Mutating a minibinder against the glycine cleavage system H protein

The target was the glycine cleavage system H protein from Clostridiales Family XVII. Incertae Sedis.

Target sequence: MATVSECNIPEDRYYWIDKHVWARRLAGDEIEVGITDPAQALAGKILVCRIKKVGRELKRGASAATLESGKWVGGVSTPVAGVISQINEAAENDPESLNRDPYGTWLFRLHASSPDEDLALLVTGADAVSLYQQKILQDGISCHHS

Starting binder sequence: DFQINFDELTPSERALARAFYAQARALRARRASKAEFKELARFFKREALAAAGGESSLGFEVTEPFDSKRLLKPHLGYLAFYTDDEDDELFTV

All structures and effects on binding were computed, and none was measured.

The first variant was F2K/E86Q, both in binder loops. F2 had rested on target T66, G74 and G75, and E86 had formed salt bridges with target K52 and R56. The mutations were predicted to make the binder far less sticky, so the starting design remained the parent sequence. No reliable bound arrangement emerged. Losing an aromatic ring, a complementary charge or both may have been responsible.

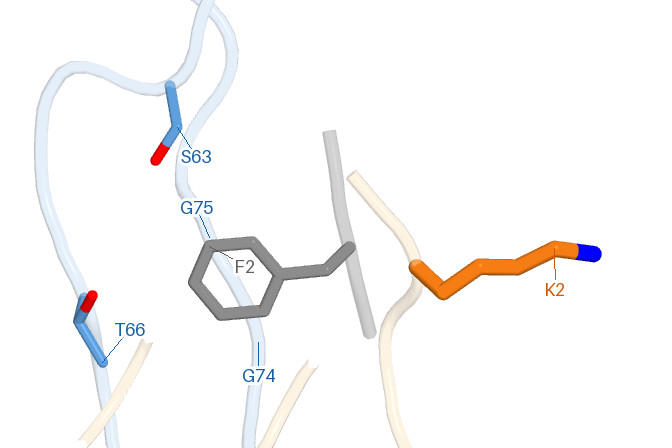
F2K near target S63, T66, G74 and G75, with the old side chain gray, the new one orange and target residues blue. Here and below, any dashes link polar atoms that lie close in one sampled model; a bond that most other predictions lack is treated as absent in the text.

F2Y/N5W/F81W changed the binder's N-terminal loop and helix 3. F2 had covered target T66, G74 and G75, N5 had grazed target K71 and W72, and F81 had lain against target R50, K52 and S63 through T66. Modelled in complex, this variant seemed a stronger binder and became the parent sequence. Y2 added hydrogen bonds to target T66 and the A65 backbone, W5 leaned on target L42 and W72, and W81 hydrogen bonded to the target S63 backbone. Rings that also carry a polar group probably suited this partly polar surface, though no single mutation could be credited.

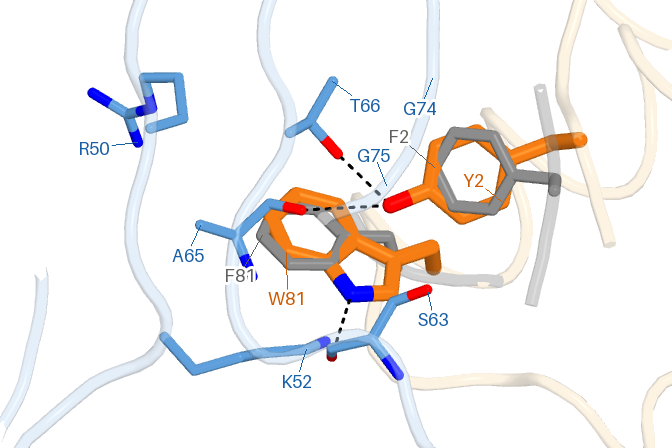
F81W and F2Y with target R50, K52, S63, A65, T66, G74 and G75.

In D1S/L16F, the binder's terminal D1 had only brushed target S63 and S77, and L16 in helix 1 had made no lasting target contact. The pair was predicted to stabilize the complex and was carried forward. Neither new residue engaged the target steadily, but binder Y2 and W81 gained hydrogen bonds to target S63, suggesting an indirect benefit.

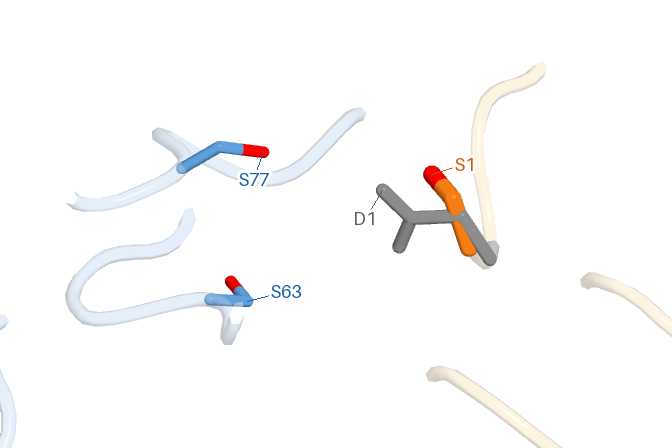
D1S beside target S63 and S77.

Next came Q3Y/W81D. Loop residue Q3 had hydrogen bonded to target W72, while W81 had spanned target R50, K52, S63, A65 and T66. Predicted stickiness fell sharply, and the parent sequence was kept. The binder could not be placed with confidence. A likely reason was that aspartate, despite the positive charges nearby, could not replace a broad ring, although Q3Y may have contributed.

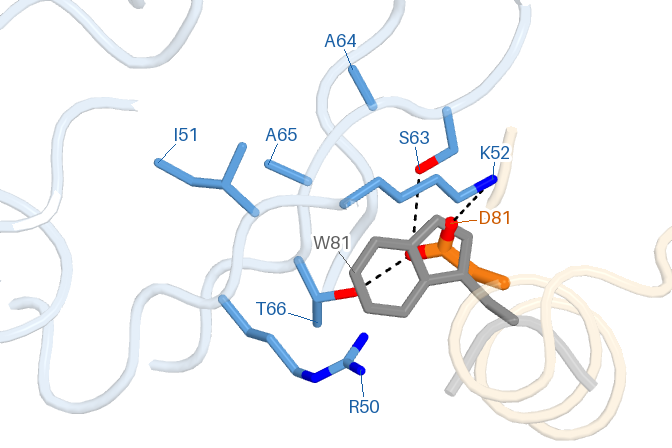
W81D with target R50 through K52 and S63 through T66.

F6Y/R28E altered the loop phenylalanine that had lain across target K71, W72 and V73, and the helix 1 arginine that had paired with target E68. The modelled variant appeared a far weaker binder and was dropped. Y6 shifted to target G70 and K71 and lost the backbone hydrogen bond to K71, while E28 paired with target R50. The added hydroxyl may have displaced the loop, but the charge reversal could also have mattered.

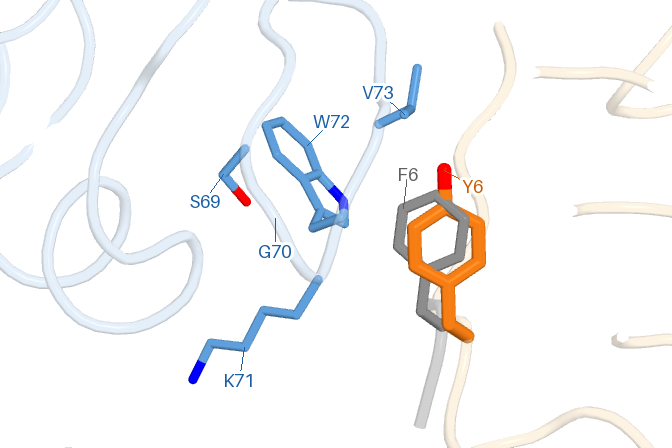
F6Y along target S69 through V73.

F6L/E86I replaced that same ring, together with the binder glutamate then paired with target R56. The computed result was a less stable complex, and neither mutation was kept. L6 preserved the backbone bond to target K71 but no longer rested on W72 or V73, and I86 found no steady partner. Less nonpolar contact and a lost salt bridge were both plausible costs.

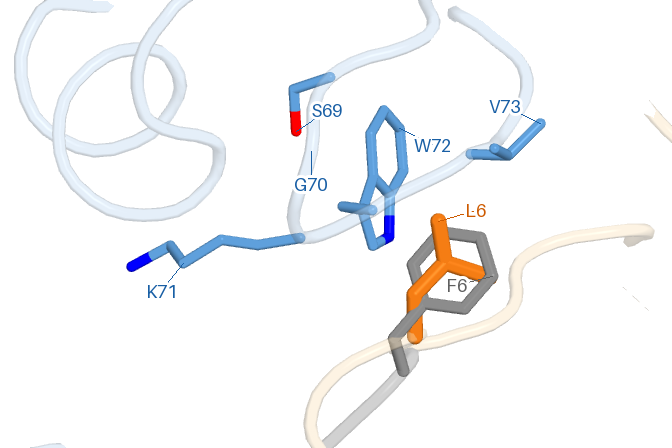
F6L along target S69 through V73.

In Y78E/D84Q, Y78 of helix 3 had covered target T66, E68 and V73 and hydrogen bonded to E68, and loop residue D84 had paired with target K52 and R56. The mutations left the binder far less sticky in the prediction and were discarded. E78 lay against target R50, and Q84 only skimmed target K53. Repulsion from target E68 may have compounded the loss of the ring and the salt bridges.

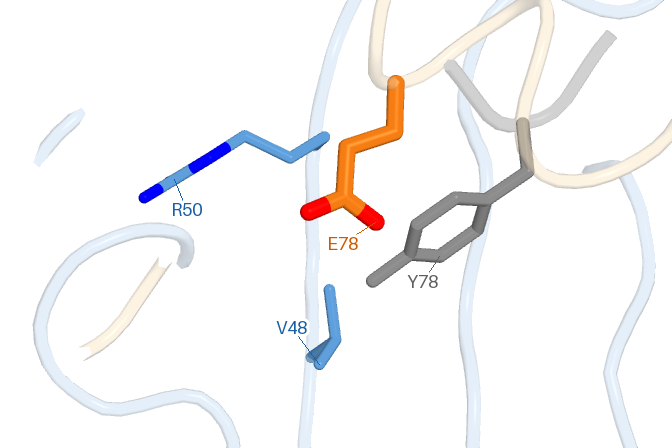
Y78E near target V48 and R50, with the old binder superimposed on the new pose.

S68P/H75F changed two residues in binder helix 3, neither of which had touched the target consistently. In the modelled complex this variant looked a stronger binder, and it became the parent sequence. P68 and F75 also stayed off the target, while binder W81 gained contact with target I51. The helix might have settled differently, but the contacts did not really explain the gain.

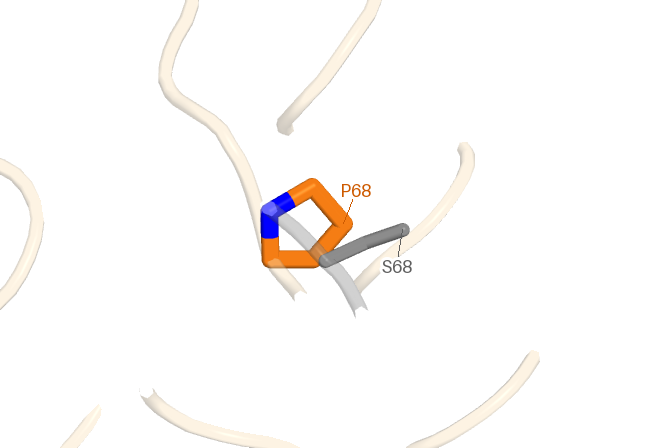
S68P in the binder, with no target residue near enough to show.

W5N/L49R/W81F combined two reversions with a mutation in helix 2. W5 had touched target L42, K71 and W72, L49 had lacked a target partner, and W81 had covered target R50 through K52 and S63 through T66. The set was predicted to destabilize the complex and was not adopted. N5 made only glancing contact and R49 none that lasted. F81 kept most of the packing but lost the hydrogen bonds to target K52 and S63, a plausible cost that was not isolated.

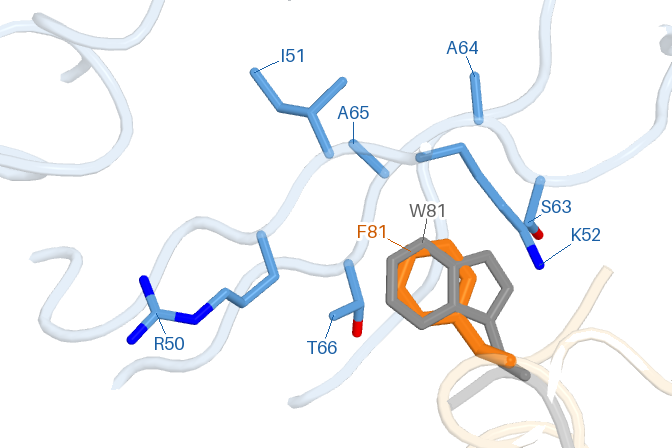
W81F with target R50 through K52 and S63 through T66.

I4F/W81Q changed the same tryptophan along with loop residue I4, which had held target V73 through both its side chain and a backbone hydrogen bond. The binder was computed to be much less sticky, so the parent sequence stood. No dependable complex was obtained. Glutamine could offer hydrogen bonds but probably too little surface, and phenylalanine may have crowded the loop.

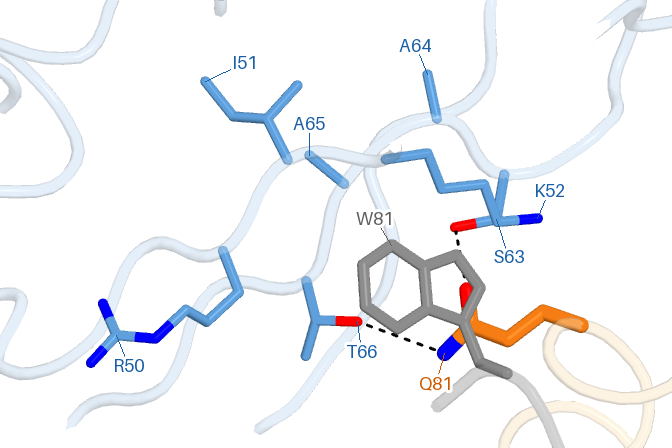
W81Q with target R50 through K52 and S63 through T66.

Y2H/W81Y exchanged one aromatic residue for another at both sites. Y2 had hydrogen bonded to target S63, T66 and the A65 backbone, and W81 to target K52 and S63. As modelled, the variant seemed a far weaker binder and was set aside. H2 retained only target T66 and G74. Y81 bonded to the backbones of target R50 and K52 but lost S63. Aromatic character alone was apparently insufficient, perhaps because the smaller rings covered less of the site.

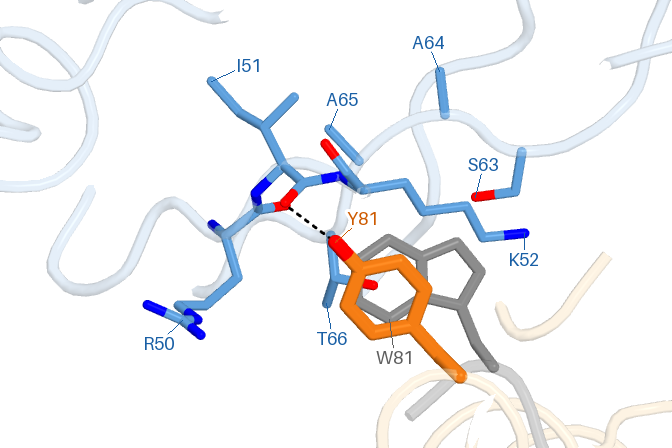
W81Y with target R50 through K52 and S63 through T66.

F6H/Y21F involved two binder rings that had met target V73, one from the loop and one from helix 1. The predicted effect was to destabilize the complex, and the parent sequence stayed. F21 still touched target V73, whereas H6 held only target K71. This pointed to the smaller, more polar histidine as a poor match for target W72 and V73, without clearing Y21F.

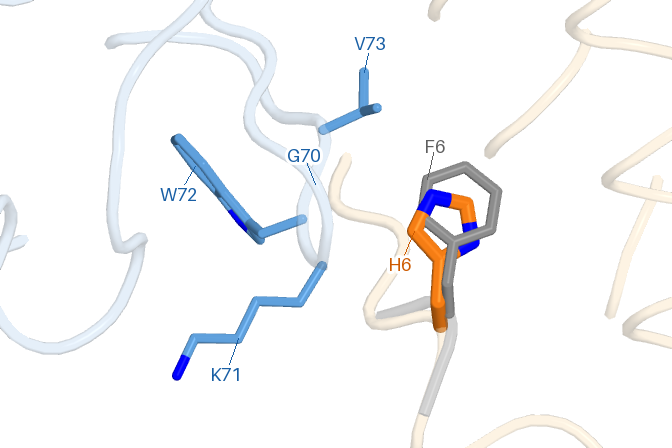
F6H beside target G70 through V73.

In I4V/Y78S/Y82E, I4 had touched target V73, Y78 had spanned target T66, E68 and V73, and Y82, also in helix 3, had rested on target R50 and T66. Together the mutations greatly reduced predicted stickiness and were rejected. V4 kept only its backbone bond, S78 lost steady contact, and E82 paired with target R50. The new salt bridge apparently could not make up for so much lost packing.

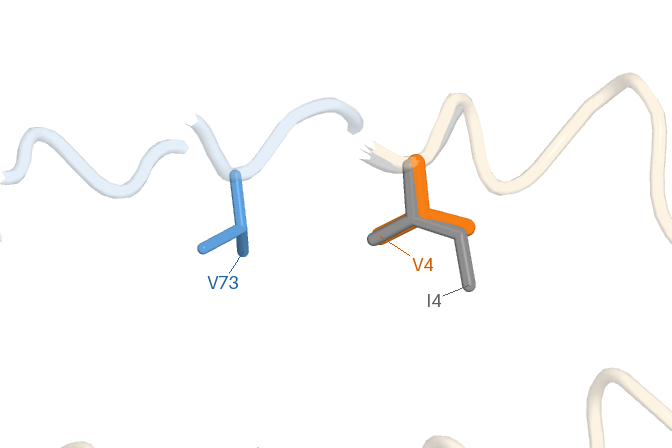
I4V next to target V73.

I4L/W5N/D84F lay entirely in binder loops. I4 had contacted target V73, W5 target L42, K71 and W72, and D84 target K52 and R56. The variant was modelled as a much weaker binder and went no further. L4 kept just the backbone bond, N5 touched only target W72, and F84 lay against target K52 and R56 without pairing with their charges. Binder E86 also lost its bridge to target R56, so weaker electrostatic attraction was a likely contributor.

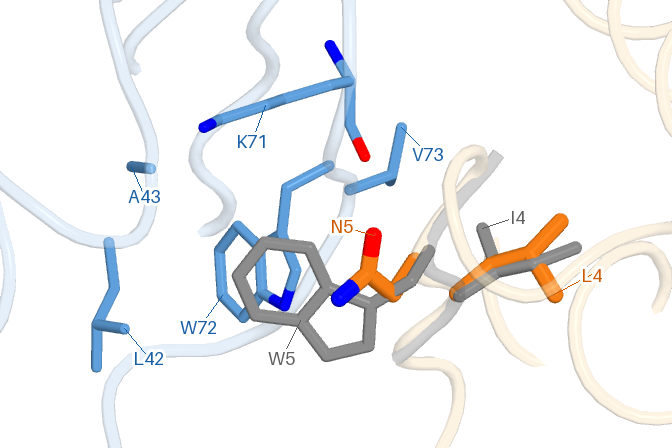
W5N and I4L with target L42, A43, K71, W72 and V73.

In Y21L/R28Q/E86F, Y21 had touched target V73, R28 had paired with target E68 while lying near the like charge of target R50, and E86 had bridged target K52 and R56. The complex was predicted to be greatly destabilized, and the parent sequence was retained. L21 still reached target V73, Q28 lay against target R50, and F86 hardly met the target. The lost salt bridges probably outweighed any relief from repulsion.

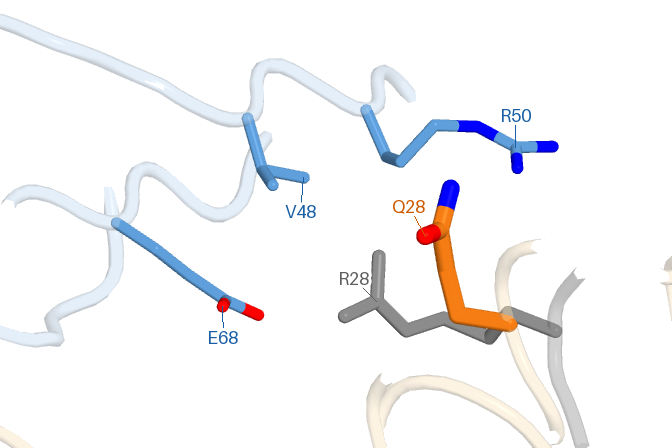
R28Q among target V48, R50 and E68.

Q3E/W5D placed acids in the N-terminal loop, where Q3 had hydrogen bonded to target W72 and W5 had covered target L42, K71 and W72. Predicted stickiness was about the same, and the parent sequence was not replaced. E3 kept the hydrogen bond and also lay against target W72, while D5 made little contact. Either the packing of binder W5 mattered little, or E3 compensated for its loss.

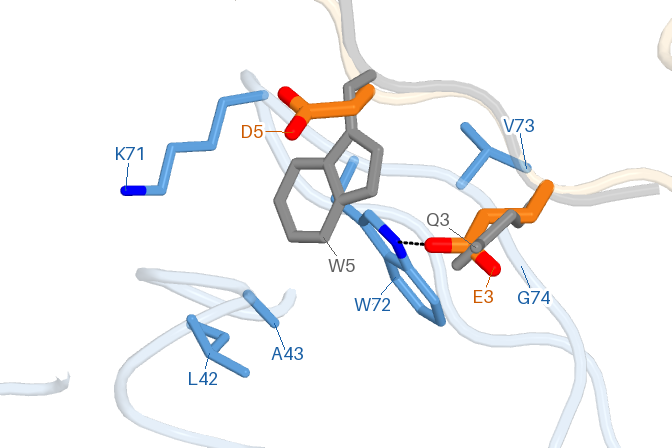
Q3E and W5D with target L42, A43 and K71 through G74.

Y2W/F6Y enlarged two loop residues. Y2 had hydrogen bonded to target S63, A65 and T66, and F6 had covered target K71 through V73. Modelled with the target, the variant seemed to bind far more weakly and was dropped. W2 kept the packing but none of those hydrogen bonds, and Y6 again left target W72 and V73, this time with its backbone bond intact. Either loss could have accounted for the decline.

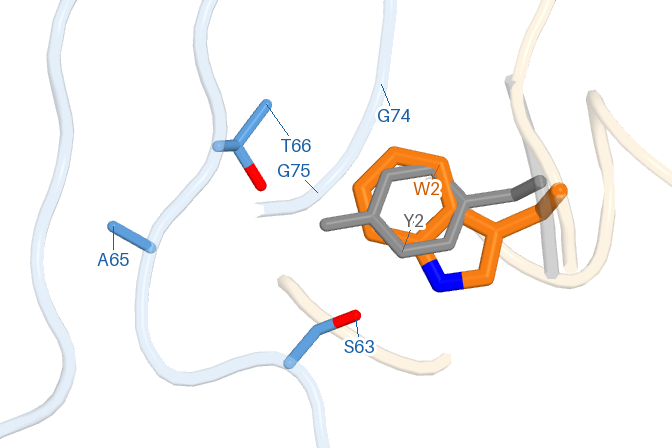
Y2W with target S63, A65, T66, G74 and G75.

Y2W/W81A changed both binder rings that had shared target S63, A65 and T66. The prediction was a far less stable complex, and the variant was not kept. W2 sat on target T66 and V73 through G75 without hydrogen bonds, and A81 scarcely reached the target. Extra bulk at position 2 apparently could not replace the surface removed at position 81.

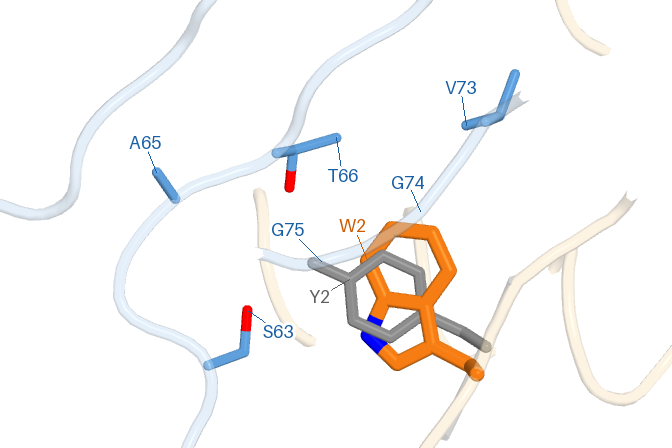
Y2W with target S63, A65, T66 and V73 through G75.

The best design overall carried D1S/F2Y/N5W/L16F/S68P/H75F/F81W. It was predicted to bind far better than the starting design, with a confidently modelled interface.

Final binder sequence: SYQIWFDELTPSERAFARAFYAQARALRARRASKAEFKELARFFKREALAAAGGESSLGFEVTEPFDPKRLLKPFLGYLAWYTDDEDDELFTV

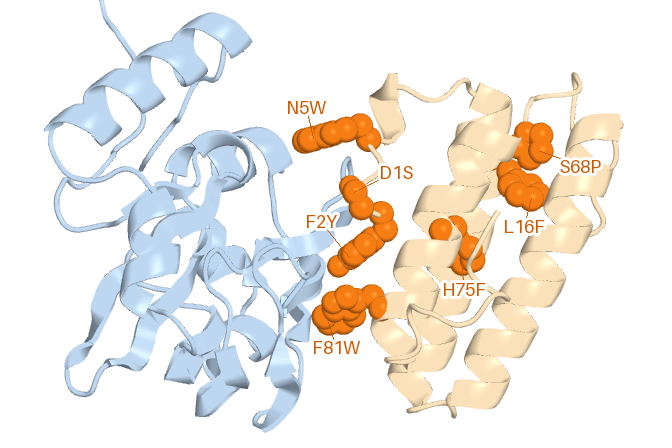
The final complex, with the target pale blue, the binder pale orange and side chains that differ from the start as orange spheres.

The predictions favored aromatic residues able to both pack and hydrogen bond around target S63 through T66: tyrosine at binder position 2 and tryptophan at 81. They also favored a binder loop joined by backbone hydrogen bonds to target K71 and V73, with isoleucine at position 4 and phenylalanine at 6. Binder Y21, Y78 and Y82 extended the packing over target V73, T66 and R50. Complementary charges surrounded this core, with binder R25 and R28 facing target E68, and binder D84 and E86 facing target K52 and R56.

The predictions disfavored variants that shrank binder residue 78 or 81, replaced Y2 with histidine or tryptophan, altered I4 or F6, or removed the charges at 28, 84 or 86. Binder positions 3 and 5 tolerated a pair of acids, and some gains came from residues with no steady target contact. Because mutations always came in groups, each preference for a single position remained an inference.